# A nanobody on the surface of a VgrG/Pvc8 protein

The surface this nanobody covers is a patch of β-strands and adjoining loops, with charged, polar and aromatic side chains close together. It belongs to a contractile injection system protein of the VgrG/Pvc8 family from Delftia acidovorans, and the sequence may represent just one domain.

Target: MTRRVTIHTPLGEQLHFRELRGQENISQLFSLDVEMLSESESIDPKALLGKNPTIEIETQGGGRRFIDGIVTRFGMQGQDHRHYAYKARLSPW

Starting nanobody: QVQLQESGGGLVQAGGSLRLSCAASGNSDDGYYMGWYRQAPGKEREFVAAINRRGNTDYADSVKGRFTISRDNAKNTVYLQMNSLKPEDTAVYYCASYSSRYWGQGTQVTVSS

The predicted pose of the binder on its target:
């Protein structure tokens, strides 16, 4: 069973969703940590801080779930050869 | 699959206004993140403005206070109202959906000094 997850941000295809941690079965008051991958080592945090990305989750049966939040933290976590890992903290508002 | 059609570009004098439209067809997801990007000759494509499914908006610093993004969900159309235009706003403007996975053909905006 394949489940696709996409994050929509102002940086478009420069950031690709990798992992969502912390609140997959959430109450509305918890923050979320999102790991993303990029080929760029030099993403300016101002491009995402304070912005309103949307996480799109494909569900069984072809439906979709959306999680909206405000980026309160953003930074690079590390490198894996050709990819740089970035982490964002999203507040649900 | 999503098809995006931009319109509203043109030639305008500095200080003038234009309104760009982006009609989406084939798109079944009313909640998707939609936005505008632009590319001037010899430069990388840059973010301009975006609107999410709840109507929250994001803007590049260079256009804040001058540009306004909005959406008409009944028409599946996103608009970019551009006021107080400057020569440095000259570019091809692209509508985009799904983290810029789908792009329109672009519409030229030229601001003469």
């Amino acid at each position: 069973m394949t489940r696709r997850v996409t994050i929509h941000t102002p940086l478009g295809e420069q950031l690709h969703f990798r992992e969502l941690r912390g609140q997959e079965n959430i109450s509305q008051l918890f923050s979320l940590d999102v790991e993303m991958l990029s080929e760029s080592e030099s993403i300016d945090p101002k491009a995402l801080l304070g912005k309103n990305p949307t996480i799109e989750i494909e569900t069984q049966g072809g439906g979709r779930r959306f999680i909206d939040g405000i980026v309160t933290r953003f930074g690079m976590q590390g490198q894996d050869h050709r990819h740089y890992a970035y982490k964002a903290r999203l507040s649900p508002w | 699959q999503v098809q995006l059609q931009e319109s509203g570009g043109g030639l305008v004098q500095a200080g003038g206004s234009l309104r760009l439209s982006c009609a989406a067809s084939g798109n079944s997801d009313d909640g998707y993140y939609m936005g505008w990007y632009r590319q001037a000759p010899g430069k990388e494509r840059e973010f301009v403005a975006a609107i999410n499914r709840r109507g929250n908006t994001d803007y590049a610093d260079s256009v804040k206070g001058r540009f306004t993004i909005s959406r008409d969900n009944a028409k599946n159309t996103v608009y970019l109202q551009m006021n107080s235009l400057k020569p440095e706003d000259t570019a091809v403007y692209y509508c985009a959906s799904y983290s810029s996975r789908y792009w329109g053909q672009g519409t030229q905006v030229t601001v003469s000094s």

Every structure and effect described here comes from computational prediction, and none is measured. Numbering runs sequentially along each chain, without an antibody scheme. Substitutions are always in the nanobody, and each trial is compared with the baseline, the best design so far.

## CDR2 against target K51, N52 and D68

Problem: What does R53->S do in CDR2?

Solution: It is predicted to diminish binding sharply. R53 packs against target F66 and forms a salt bridge with target D68, while the serine variant has no reliable docked arrangement. A short, neutral side chain may be a poor match for this acidic spot.

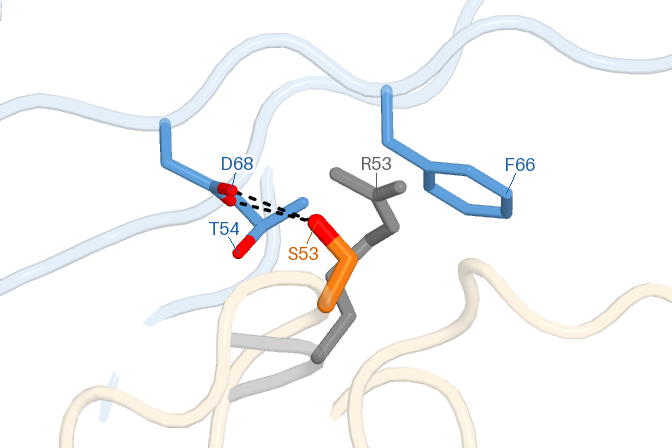
R53->S beside target T54, F66 and D68, with the old side chain gray, the new one orange and target residues blue. Throughout, dashed lines are the polar contacts of just the one model drawn; only those that persist from model to model count as bonds in the text.

Problem: What about R53->K at the same position?

Solution: Lysine is predicted to be beneficial, and this design becomes the baseline. K53 holds no steady contact with the target, but CDR1 gains several. D29 packs on target F66, D30 forms a salt bridge with target R64, and Y32 gives up its hydrogen bond to target R64 while gaining contact with target T54. Lysine may preserve a useful positive charge while letting CDR1 settle, though contacts alone do not explain why it differs so much from serine.

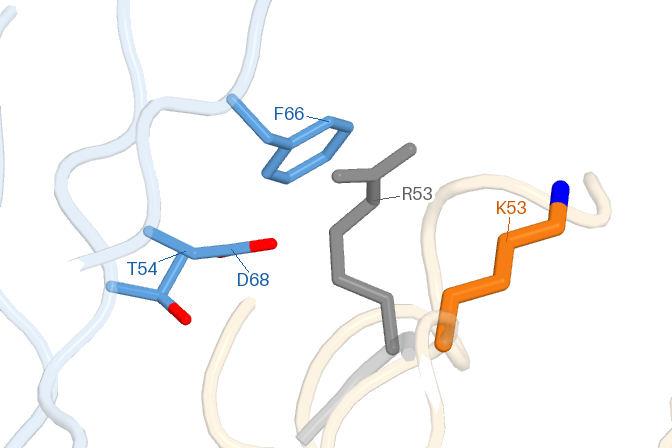
R53->K with target T54, F66 and D68.

Problem: How does D58->W, farther along CDR2, fare?

Solution: The predicted effect is strongly deleterious. D58 lies against target K51 and N52, hydrogen bonding to both the backbone and side chain of the latter. Tryptophan is much bulkier and cannot accept hydrogen bonds as a carboxylate does, which may be why the variant cannot be placed with confidence.

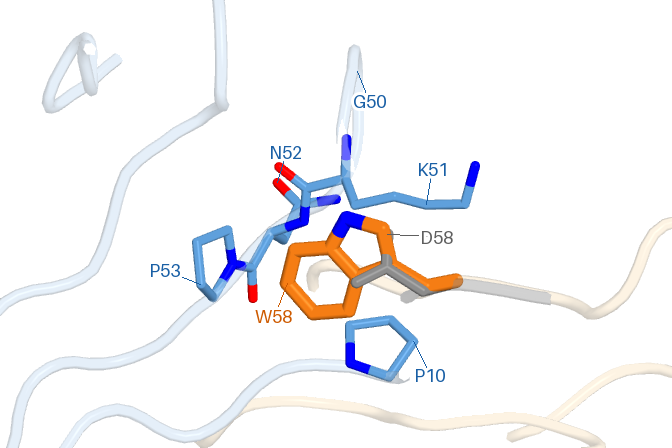
D58->W overlaid on the earlier pose, near target P10, G50, K51 and N52.

## CDR1 and CDR3 across the target's strands

Problem: What follows from Y33->A in CDR1?

Solution: Predicted binding falls steeply. In this baseline, Y33 rests on target H8 and T54. Alanine removes the ring, probably leaving a gap in the interface, and no dependable pose emerges.

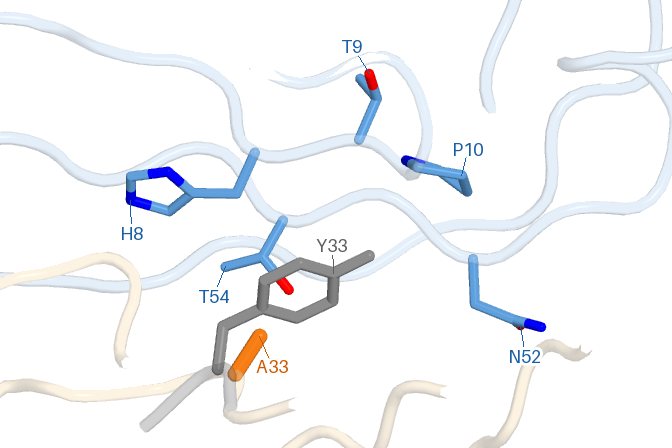
Y33->A overlaid on the earlier pose, near target H8, T9, P10 and T54.

Problem: What is the effect of Y98->R in CDR3?

Solution: This substitution is predicted to boost binding greatly and is carried forward. Arginine keeps tyrosine's packing on target H8 and adds a salt bridge to target E56. Neighboring S99 gains packing on target H8 and a hydrogen bond to the backbone of target T9. The new charge pair appears to outweigh any repulsion from nearby target R64.

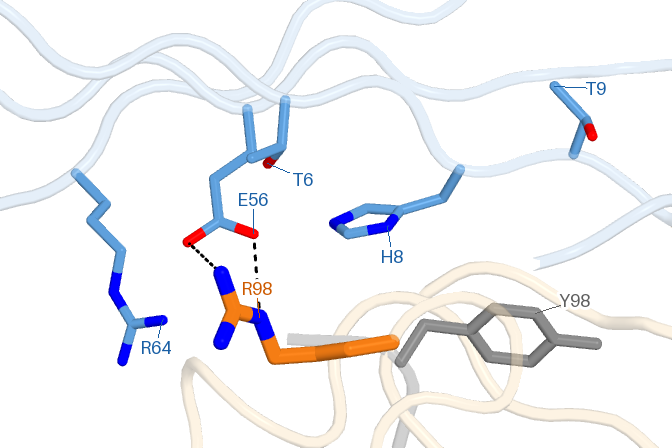
Y98->R with target H8, E56 and R64.

Problem: How does D29->E + S100->G, spanning CDR1 and CDR3, compare?

Solution: The pair is predicted to be beneficial, and both substitutions join the baseline. D29 packs only on target F66, whereas the longer E29 also reaches target R64, adding packing, a salt bridge and a hydrogen bond to its backbone. Position 100 merely grazes the target before and after, but the nanobody's R101 no longer sits close to the like-charged target R4. This trial alone cannot divide the credit.

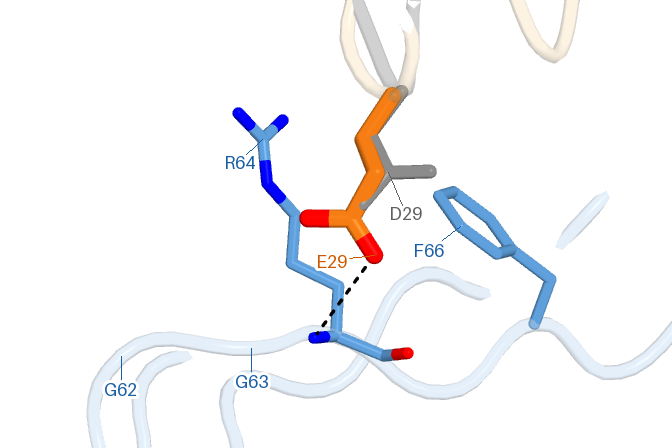
D29->E with target G63, R64 and F66.

Problem: What happens with Y32->K + Y59->D, in CDR1 and CDR2?

Solution: Together they are predicted to be strongly deleterious. Y32 spreads over target T54, F66 and D68 and hydrogen bonds to the last, while K32 keeps only the F66 contact. E29 also loses its salt bridge, although the nanobody's N52 and K53 pick up some packing. Position 59 just brushes target K51 in either form. The missing ring at 32 is the likelier cause, but neither substitution is tested alone.

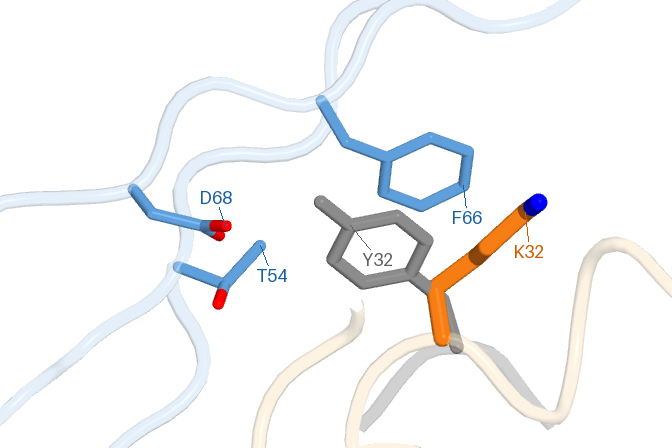
Y32->K with target T54, F66 and D68.

Problem: What does Y33->P do in CDR1?

Solution: Proline is predicted to diminish binding severely. Y33 now packs on target H8 and T9, and without it the docking becomes uncertain. Proline's small ring probably cannot cover the same surface, and it also constrains the backbone.

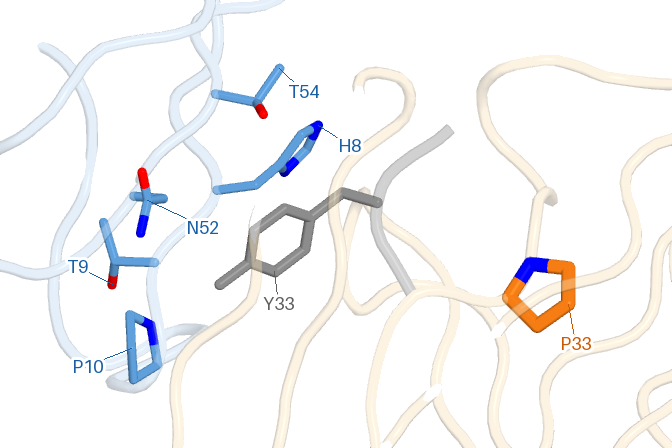
Y33->P overlaid on the earlier pose, near target H8, T9 and P10.

## CDR3 beside the loop after target H8

Problem: How does the interface respond to S99->I in CDR3?

Solution: The substitution is predicted to be deleterious. S99 nestles against target H8 and G12 and hydrogen bonds to the backbone of target T9. Isoleucine retains only the G12 contact, suggesting that a branched, nonpolar side chain fits poorly against this backbone.

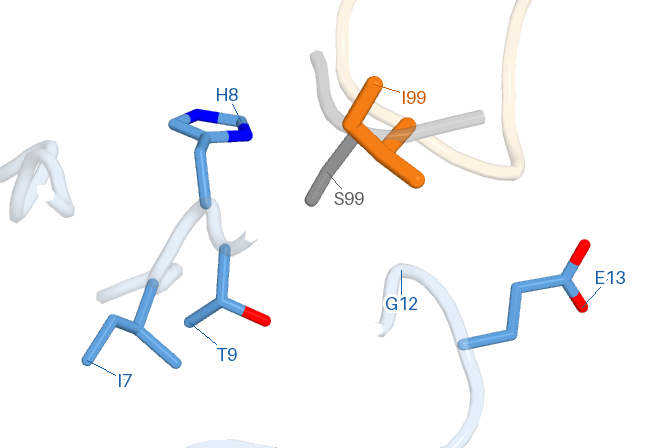
S99->I with target H8, T9 and G12.

Problem: And S99->Q?

Solution: Glutamine, too, is predicted to diminish binding. It hydrogen bonds to the backbone of target I7, G12 and L15, bonds to target H8 through its own backbone, and packs on target G12 and E13. However, serine's packing on target H8 and bond to target T9 disappear, and R101 is again near target R4. Both replacements suggest that small size matters more here than extra hydrogen bonds.

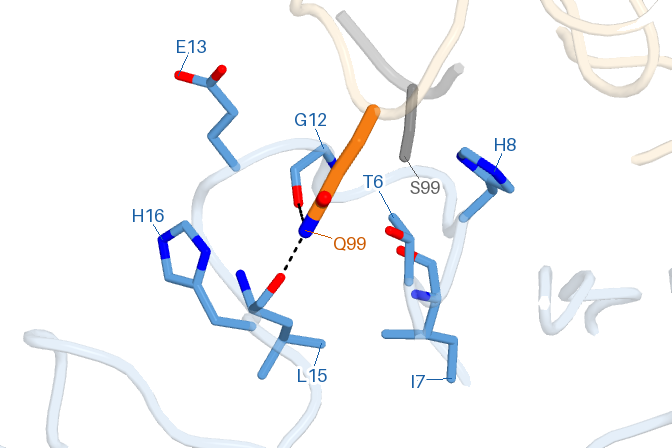
S99->Q with target I7, H8, G12, E13 and L15.

## Around target N52 and D68

Problem: What does N56->R change in CDR2?

Solution: It is predicted to be neutral, so N56 stays. Either side chain packs on target N52, and arginine finds no charged partner. In CDR3, R98 and S99 gain hydrogen bonds to target H8 while S99 loses its bond to target T9, apparently an even trade.

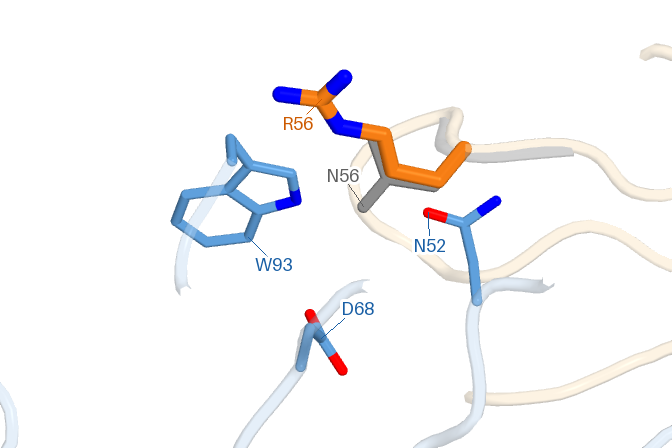
N56->R with target N52, D68 and W93.

Problem: What about N52->D in the nanobody's own CDR2?

Solution: A large drop in binding is predicted, with no trustworthy pose. The nanobody's N52 only skims target T54 and D68, so lost contacts explain little. Aspartate has nearly the same shape but a negative charge, which plausibly repels target D68.

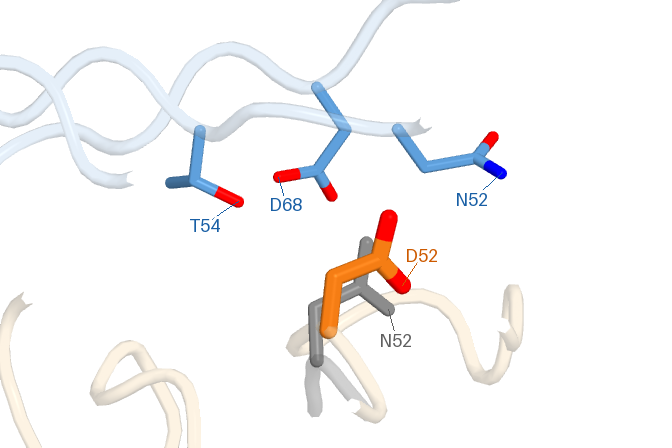
The nanobody's N52->D overlaid on the earlier pose, near target N52, T54 and D68.

Problem: How does Y33->H + R54->Y, in CDR1 and CDR2, fare?

Solution: The combination is predicted to be highly deleterious. It replaces both the ring on target H8 and T9 and the arginine that packs and pairs its charge with target D68. The variant has no convincing placement, and either change could be responsible.

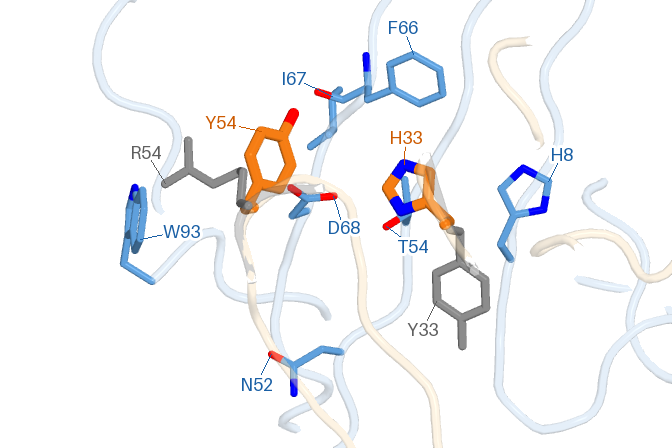
Y33->H + R54->Y overlaid on the earlier pose, near target H8, T54, F66 and D68.

## From target H8 and P10 to R64

Problem: What does Y33->H do by itself in CDR1?

Solution: Alone, it is still predicted to diminish binding drastically, again leaving the pose unresolved. Histidine is aromatic, but apparently too small or polar to replace tyrosine on target H8 and T9. This is enough to account for the previous result, so the effect of R54->Y remains unknown.

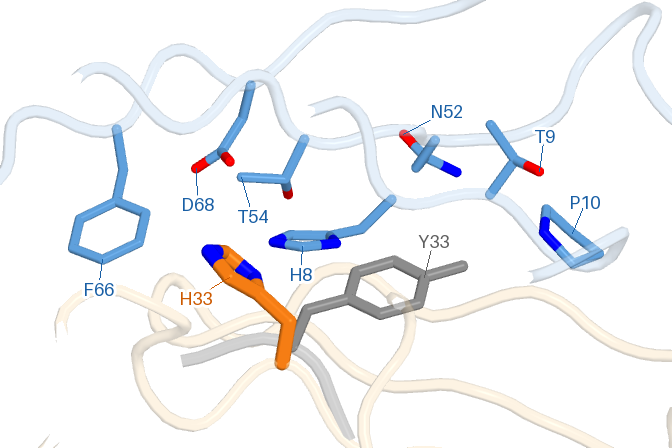
Y33->H overlaid on the earlier pose, near target H8, T9 and P10.

Problem: What happens when E29->D restores the original CDR1 residue?

Solution: The reversal is predicted to be neutral, and the baseline keeps E29. Aspartate still packs on target R64 and F66 but loses the salt bridge and the hydrogen bond to the target backbone. Those bonds seem dispensable, which points to S100->G as the main source of the earlier pair's gain.

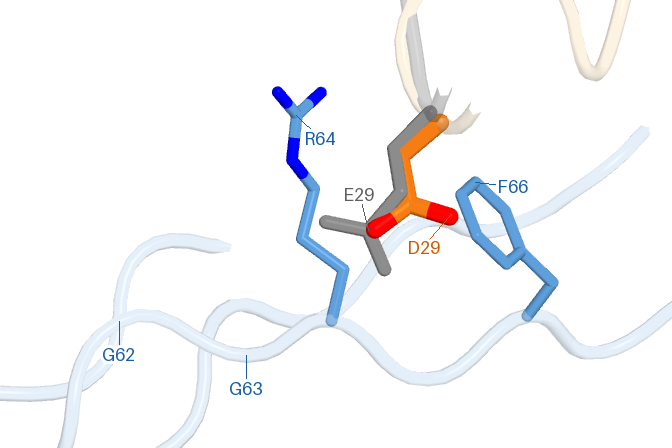
E29->D with target G63, R64 and F66.

Problem: How does Y33->N compare in CDR1?

Solution: Asparagine is predicted to be very deleterious and yields no credible pose. Like alanine, proline and histidine, it offers less surface than tyrosine, so broad packing over target H8 and T9 is probably what matters.

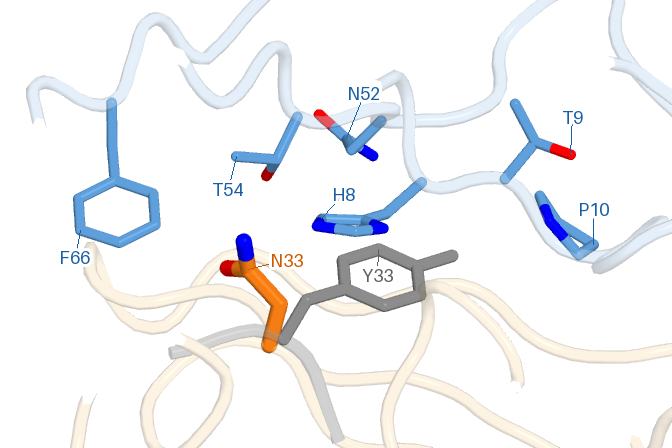
Y33->N overlaid on the earlier pose, near target H8, T9 and P10.

Problem: What is the effect of G100->W in CDR3?

Solution: Tryptophan is predicted to diminish binding. Glycine hardly reaches target E13, whereas W100 packs on target G12 and hydrogen bonds to the backbone of target P10. Meanwhile, S99 trades its packing on target H8 and bond to target T9 for a hydrogen bond to H8. Glycine's compactness or flexibility may let the loop seat better.

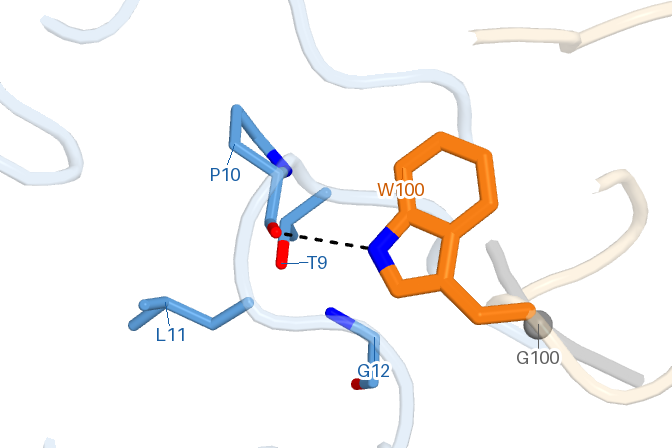
G100->W with target T9, P10 and G12.

Problem: What does D30->F do in CDR1?

Solution: The prediction is deleterious. D30 forms a salt bridge with target R64, while phenylalanine finds no lasting contact. E29 also slips off target F66, and S99 switches its hydrogen bond from target T9 to H8. The lost charge pair is the simplest explanation.

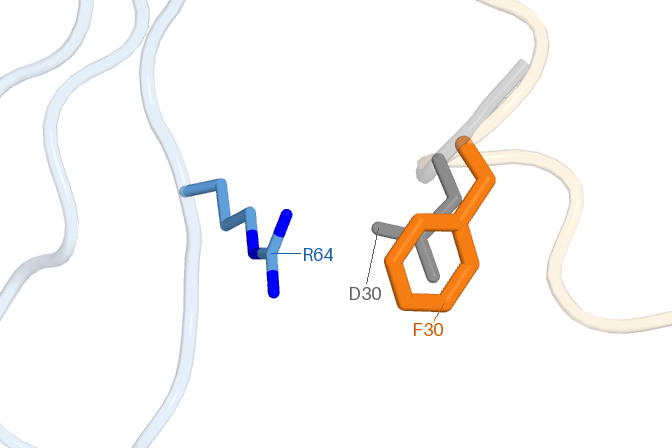
D30->F with target R64.

## The whole interface

The best design carries D29->E + R53->K + Y98->R + S100->G. Its interface is modelled with confidence, and it is predicted to bind far better than the starting nanobody.

Final nanobody: QVQLQESGGGLVQAGGSLRLSCAASGNSEDGYYMGWYRQAPGKEREFVAAINKRGNTDYADSVKGRFTISRDNAKNTVYLQMNSLKPEDTAVYYCASRSGRYWGQGTQVTVSS

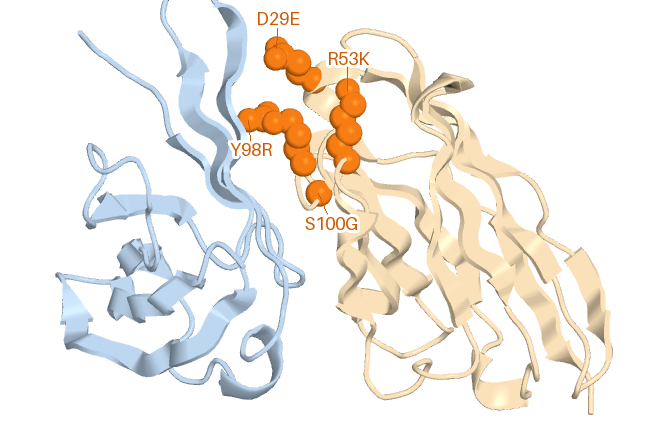
The final complex, with the target pale blue, the nanobody pale orange and side chains that differ from the start as orange spheres.

The predictions favor tyrosine at 33 over target H8 and T9, with every smaller replacement tried faring far worse. They probably also favor Y32 across target T54, F66 and D68. Framework residues Y37 and F47 meet target P10, but their importance is untested.

Charges are best matched to their neighbors: arginine at 98 for target E56, aspartate at 30 for target R64, and lysine at 53 near target D68. R54 supplies the salt bridge to target D68, though it is never varied alone. Position 29 accepts either acidic residue, and 56 accepts asparagine or arginine.

Along the target's loops, the predictions favor compact residues: D58 against target N52, S99 against target H8 and G12, and glycine at 100. They argue against bulk at these three positions, serine at 53, and a negative charge at the nanobody's position 52, close to target D68.